Minibinder design against a Strongyloidea immunoglobulin domain

An isoleucine in a target loop, set between a proline and a tyrosine, is the landmark of this site: side chains from both helices of the starting binder gather around it. The target is an immunoglobulin domain protein from Strongyloidea, possibly just one domain of it, and the binder has 67 residues. The structures and binding effects described here, however plausible, are computed rather than measured.

Target sequence: MRSYFPARPVVSVNSSDSMSVSPSDPSLVVAAPLHVSMESTAHIICPVNGYPHPLIVWYKDGIPLETSTKVSFHKNTVEINRIEDEDAGIYRCVASNQFPIYVDGPEQEFEVKVDRQLRISG

Starting binder: ELEYFIEYFATQADVVEELMDDIKKNAGDSGKVKVLAAQIIENLKQMEKDLPQFLGHYIKKLEEENQ

Co-folded model of the target and the binder:
Amino acid sequence: MRSYFPARPVVSVNSSDSMSVSPSDPSLVVAAPLHVSMESTAHIICPVNGYPHPLIVWYKDGIPLETSTKVSFHKNTVEINRIEDEDAGIYRCVASNQFPIYVDGPEQEFEVKVDRQLRISG
Amino acid sequence: ELEYFIEYFATQADVVEELMDDIKKNAGDSGKVKVLAAQIIENLKQMEKDLPQFLGHYIKKLEEENQ
Repeated sequence: MRSYFPARPVVSVNSSDSMSVSPSDPSLVVAAPLHVSMESTAHIICPVNGYPHPLIVWYKDGIPLETSTKVSFHKNTVEINRIEDEDAGIYRCVASNQFPIYVDGPEQEFEVKVDRQLRISG
Repeated sequence: ELEYFIEYFATQADVVEELMDDIKKNAGDSGKVKVLAAQIIENLKQMEKDLPQFLGHYIKKLEEENQ
């Protein structure tokens, strides 16, 4: 195993839920919906690996998420605090890394995307 | 350098092998198999692009050395 050489981001399927790939975009994976309770904290994981470790950017319904009292980020996870009806929607992580393929070559960027619908139970 | 590219390229082949192994582990789940297969295909497409990029660079360097 060559653990010190770059590898593009790949989506891990070991997170246990059903998944599918978008027919129009092979870099987009759709994971099973996540069901959370009102007023709980939702934990949404971006299930990607790569080297260098991918940069993760999160979106809700196409709008970038930023750190706030409502939203916090930990490694590959976004936390949404005190879930309310408005928090339901499609959460997308975009994971990218960047590296040259030969010494002194140009940097190339690679990405994958994972969508997960957040649904509120009860 | 040639050795760097060889190790880089072999690493991408290792990723494909790991994805193939994951297909065996998830063989009964058609959705996961499709996800894994799509990632294998994209990795192979990238490897196909990487090779002429490096070889073009490497061949140019050899031609300069033969001047």

The binder's first helix lies along the target's N-terminal stretch and reaches that isoleucine, Ile101. The second runs from a patch around target Val13 and Val21 to Ile101 and Tyr102. Each mutant is built on the current lead, initially the starting binder, and compared with it. Mutations are always in the binder.

With glutamate in place of both Gln12 and Ala38, predicted binding to the target is worse. Gln12 hydrogen bonds to the backbone of target Pro6, whereas Glu12 holds no steady contact, perhaps because a carboxylate cannot donate a hydrogen bond as an amide does. Glu38 still rests on target Val21 but brings a charge to a nonpolar surface. Either could be responsible, and neither is kept.

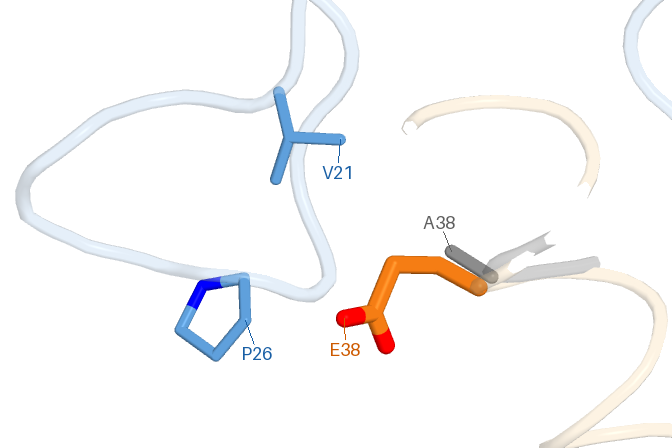
Glutamate in place of Ala38, near target Val21 and Pro26, with the old side chain in gray, the new one in orange and target residues in blue. Dashes in these pictures mark polar contacts in a single prediction; the description keeps to bonds found in a majority of the models.

If aspartate in place of Glu1 and leucine in place of Ala10 are applied, binding is expected to go up. Position 1 only grazes the target before and after. Leu10 sits against target Arg2 as alanine did, and binder Glu7 now packs there too. A larger nonpolar side chain may cover the arginine's aliphatic stem better, though the two mutations are not tested separately. This mutant becomes the current lead.

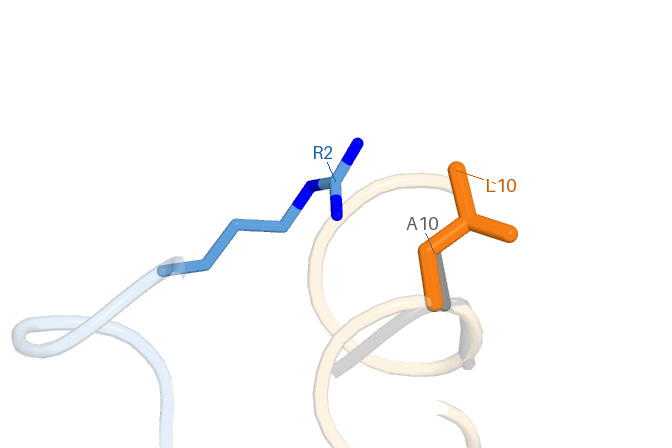
Leucine in place of Ala10, beside target Arg2.

Alanine in place of Leu10 and phenylalanine in place of Leu19, when introduced into the current lead, shift predicted binding sharply for the worse. No reliable complex emerges, so there are no new contacts to read. The starting binder docks with Ala10, which casts suspicion on Phe19. Leu19 only brushes target Val10, and a rigid ring may not fit in its place. The lead is unchanged.

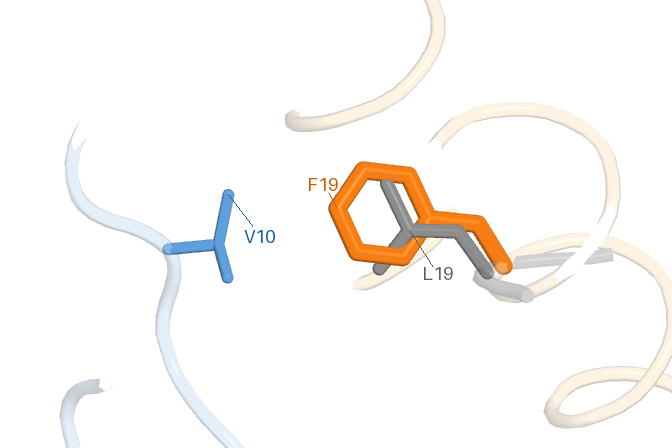
Phenylalanine in place of Leu19, near target Val10.

Adding isoleucine in place of Glu42 and leucine in place of Tyr58 should make binding little different. Position 42 trades contact with target Pro26 for Ser27, while position 58 stays clear of the target. Binder Gln12 and Asn43 gain hydrogen bonds with target Arg8, but Glu7 stops packing on target Arg2. Gains and losses may cancel, and the pair is set aside.

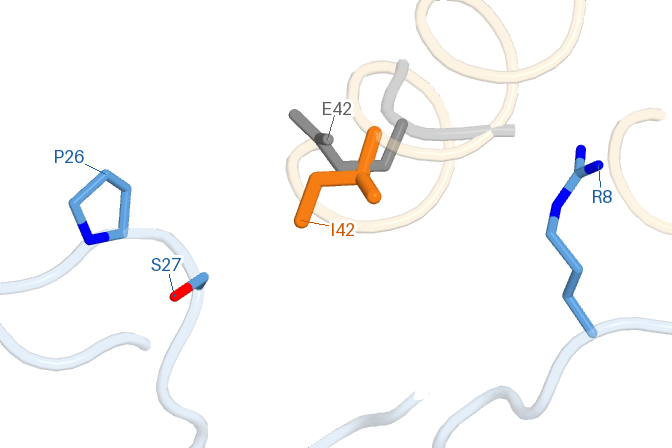
Isoleucine in place of Glu42, with target Arg8, Pro26 and Ser27.

The next mutant has tryptophan in place of Phe5 and isoleucine in place of His57, and predicted affinity worsens greatly. Binder Phe5 packs against target Ile101, which the larger tryptophan hardly reaches. Ile57 keeps the contact with target Tyr102, but binder Gln53 and Phe54 lose their packing on that loop, and Tyr8 leaves target Pro6. The changed shapes probably unseat this end of the binder. Both are dropped.

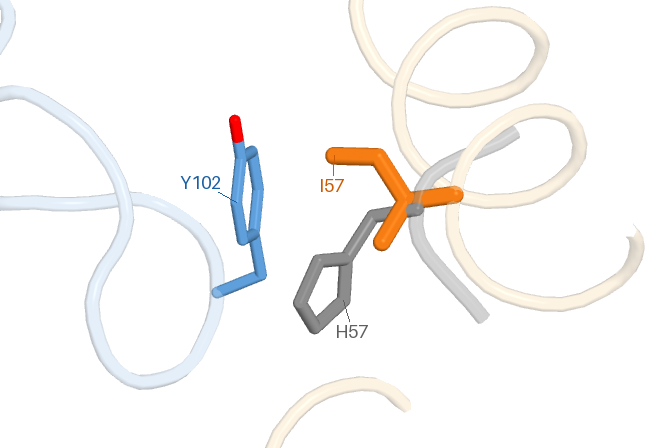
Isoleucine in place of His57, beside target Tyr102.

With serine in place of Ala38 and asparagine in place of Gln39, modelled binding is worse. Ala38 packs on target Val21, but the more polar serine only skims it. Gln39 lies across target Val10 and Val11 and hydrogen bonds to the Val11 backbone. The shorter asparagine keeps that bond but loses the packing on Val11, which suggests that reach matters along with the amide. The lead stands.

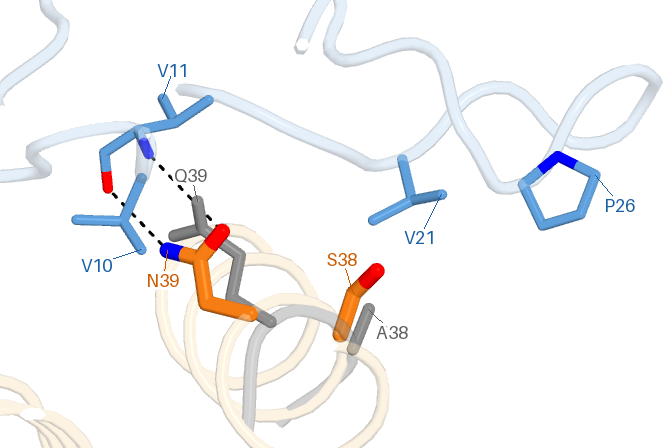
Asparagine in place of Gln39 and serine in place of Ala38, with target Val10, Val11, Val21 and Pro26.

If the binder takes aspartate in place of Glu7, isoleucine in place of Leu10 and lysine in place of Gln39, binding is predicted to fall steeply. The complex cannot be placed with confidence. Previously, Glu7 lay against target Arg2 and Phe5, and Leu10 against Arg2. Aspartate and isoleucine are less favorable in helices than the residues they replace, and lysine would put a charge among the target's valines. Any of these could contribute, and none is retained.

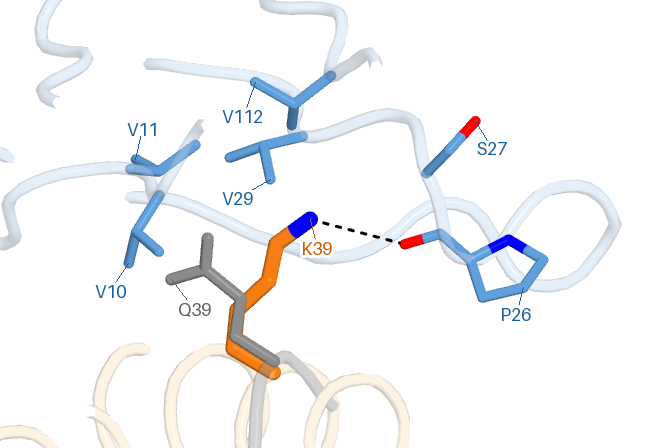
Lysine in place of Gln39, with target Val10, Val11, Pro26, Ser27, Val29 and Val112.

Lysine in place of Ala27 and serine in place of Lys34 leave predicted binding about where it was. Position 27, in a binder loop, has no lasting target contact in either form. Lys34 glances off target Val21, and serine does the same with Ser20 and Val21. Both positions are peripheral, which fits the flat result. The lead is unchanged.

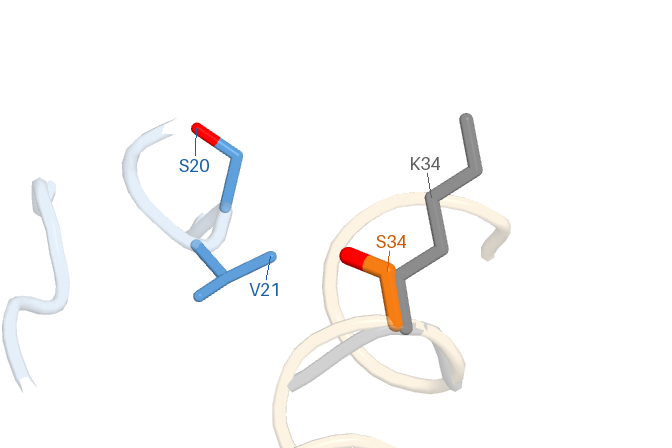
Serine in place of Lys34, near target Ser20 and Val21.

Adding valine in place of Tyr4, tyrosine in place of Val35 and threonine in place of Gln53 should make binding much weaker. No dependable bound structure results. In the lead, Tyr4 lies against target Phe5, Ile101, Tyr102 and Val103 and hydrogen bonds to the Pro100 backbone. Val35 nestles among target Val13, Met19, Ser20, Val21 and Val29, while Gln53 packs on Ile101 and hydrogen bonds to Gln108. Valine and threonine are probably too short for their roles and tyrosine too large, but the effects cannot be separated. All are discarded.

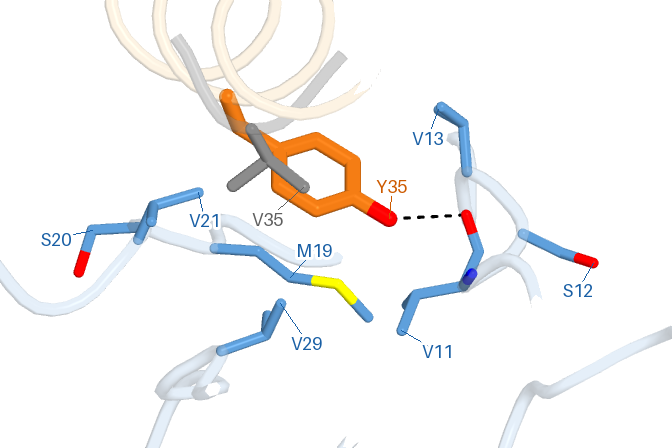
Tyrosine in place of Val35, among target Val11, Ser12, Val13, Met19, Ser20, Val21 and Val29.

Next come leucine in place of Glu17 and, again, serine in place of Lys34, and computed affinity improves. Position 17 has no steady target contact before or after, and Ser34 again just brushes target Ser20 and Val21, so the contacts do not explain the gain. The earlier flat result with Ser34 hints at Leu17, perhaps acting through the binder's own helix, but neither is tested alone. Both pass into the current lead.

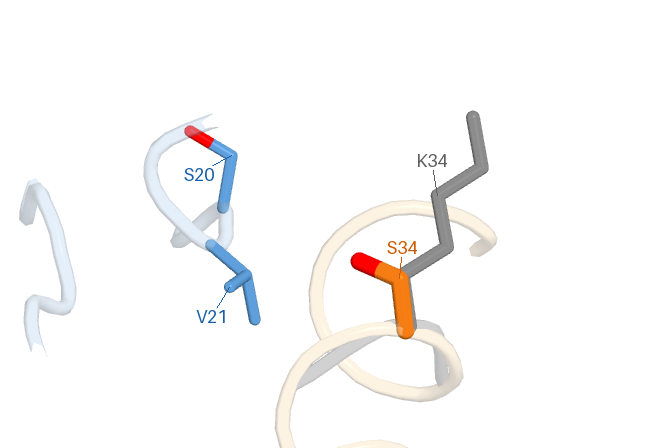
Serine in place of Lys34, with target Ser20 and Val21.

With phenylalanine in place of Asp50 and valine in place of His57, predicted binding is far worse. Asp50 rests on target Ile101, and the new ring extends to Gln108 and Phe110 as well. Val57 still meets target Tyr102, and binder Glu42 gains a salt bridge to target Arg8. However, binder Gln53 loses its hold on Ile101 and Gln108, and Gln12 loses its bond to the target's Pro6 backbone. The ring may crowd out Gln53, although both poor mutants at position 57 also replace histidine with a beta-branched residue. Neither mutation is kept.

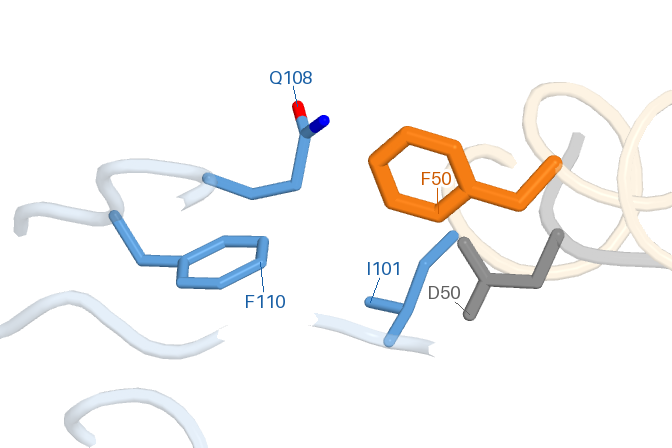
Phenylalanine in place of Asp50, with target Ile101, Gln108 and Phe110.

If leucine in place of Val15 and valine in place of Gln39 are applied, binding is expected to drop a long way. Leu15 packs on target Val10, which Val15 only grazed. Val39 also meets Val10 but gives up both the packing and the backbone hydrogen bond at Val11, and binder Val35 slips off target Val13. Extra nonpolar contact apparently does not make up for the amide. The lead stays.

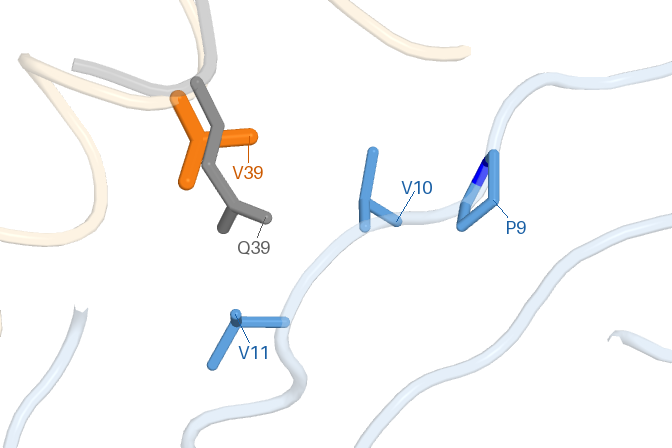
Valine in place of Gln39, near target Pro9, Val10 and Val11.

Tyrosine in place of Glu7, isoleucine in place of Glu42 and lysine in place of Glu48 together shift predicted binding favorably. Tyr7 keeps the contact with target Phe5, now offering an aromatic partner. Glu42 only skims target Arg8 and Pro26 in this lead, whereas Ile42 packs on both and on Ser27, and binder Asn43 also settles against Arg8. Lys48 stays off the target, and binder Asp14 loses its salt bridge to target Arg2. Better packing may outweigh that loss, but Ile42 gave no gain in its earlier pairing, so the credit belongs to the set. It becomes the current lead.

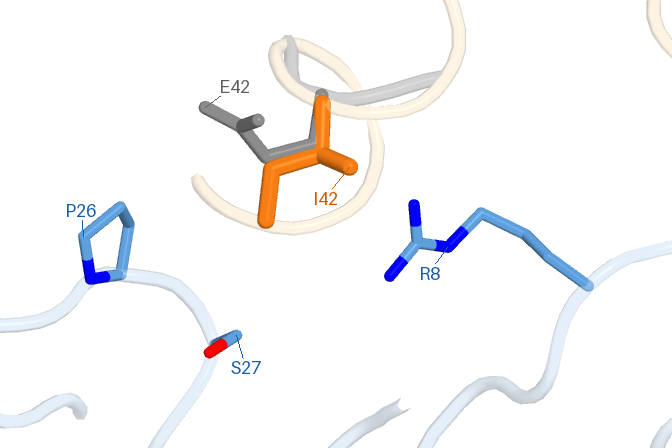
Isoleucine in place of Glu42, shown with target Arg8, Pro26 and Ser27.

Adding tyrosine in place of Phe5 and phenylalanine in place of Leu36 should make binding far weaker. Tyr5, like tryptophan before it, hardly touches target Ile101, and binder Tyr4 loses its bond to the target's Pro100 backbone. Phe36 gives up leucine's packing on target Val13 and merely grazes Val11. Binder Lys32 also lets go of Val13, although Asp22 now meets it. Both positions seem to have little room for a larger side chain. The mutant is dropped.

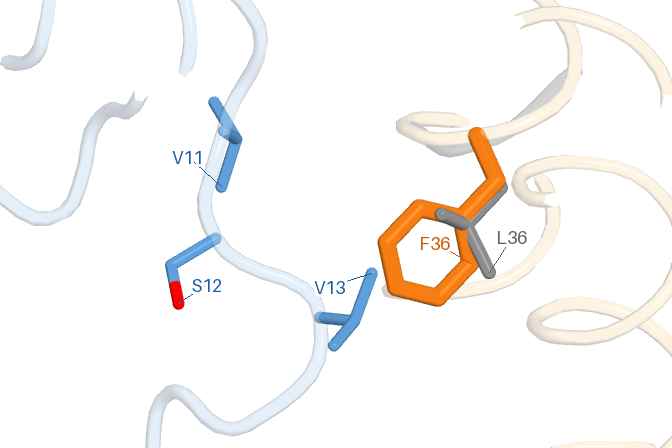
Phenylalanine in place of Leu36, with target Val11, Ser12 and Val13.

The following mutant carries methionine in place of both Tyr8 and Phe54, and predicted affinity is roughly maintained. Met8 packs on target Phe99 and Ile101, and Met54 on target Tyr102, just as the rings did, with some reshuffling of contacts around target Pro6 to Arg8. These positions appear to need nonpolar bulk more than aromaticity. The lead keeps its original residues.

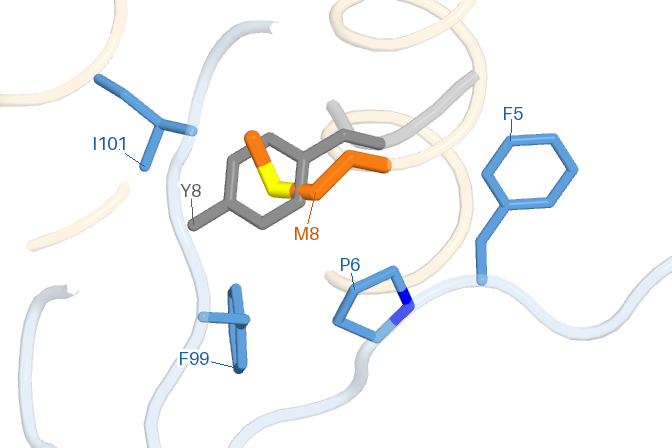
Methionine in place of Tyr8, with target Phe5, Pro6, Phe99 and Ile101.

With glutamate in place of Gln12, glutamine in place of Leu19 and aspartate in place of Gln53, modelled binding is worse. Glu12 again loses the bond to the target's Pro6 backbone, and position 19 remains barely in touch with target Val10. Asp53 loses the hydrogen bond to target Gln108 and only brushes Ile101 and Tyr102. Swapping amides for acids is a plausible cause, though an effect of Gln19 cannot be excluded. None is carried forward.

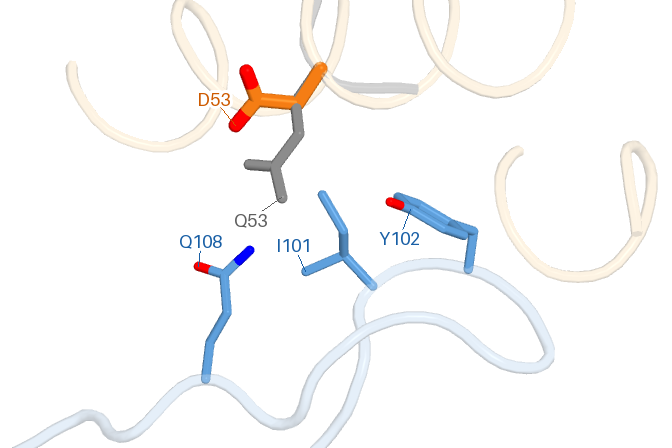
Aspartate in place of Gln53, with target Ile101, Tyr102 and Gln108.

The best design overall is the lead that gained Tyr7, Ile42 and Lys48, on top of Asp1, Leu10, Leu17 and Ser34. It is predicted to bind far better than the starting binder, and its interface is modelled with confidence.

Final binder: DLEYFIYYFLTQADVVLELMDDIKKNAGDSGKVSVLAAQIIINLKQMKKDLPQFLGHYIKKLEEENQ

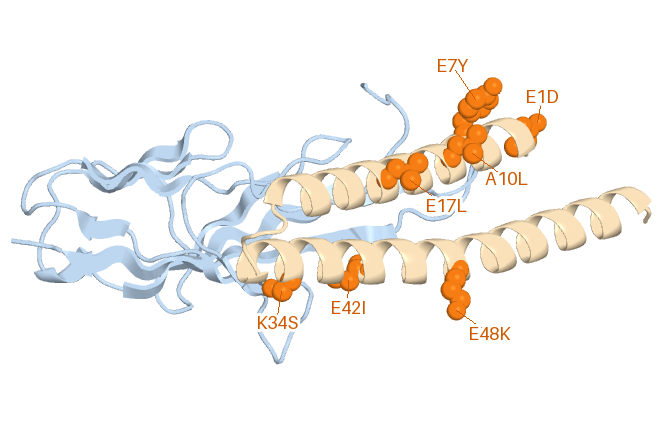
The whole final complex, with the target in pale blue, the binder in pale orange and side chains that differ from the start as orange spheres.

The predictions favor a binder that covers the target's Ile101 loop with closely fitting, largely nonpolar side chains: tyrosine at binder position 4, phenylalanine at 5, and rings or methionine at 8 and 54, with Asp50 and His57 left in place. At the target's Val13 and Val21 patch, they favor compact aliphatic residues, namely Val35, Leu36 and Ala38, with Lys32 bonding to the target backbone. Glutamine is preferred at binder positions 12, 39 and 53, where it reaches the target's Pro6 backbone, Val11 backbone and Gln108, respectively.

The predicted gains come with changes at the margins of this core, including Tyr7 against target Phe5 and Ile42 against target Arg8, Pro26 and Ser27, and with changes away from the target. Because every mutant combines mutations, the advice for any single position is an inference. The predictions argue against larger side chains at binder positions 5, 19, 35, 36 and 50, polar ones at 38, beta-branched ones at 57, and shortening or charging those interface glutamines.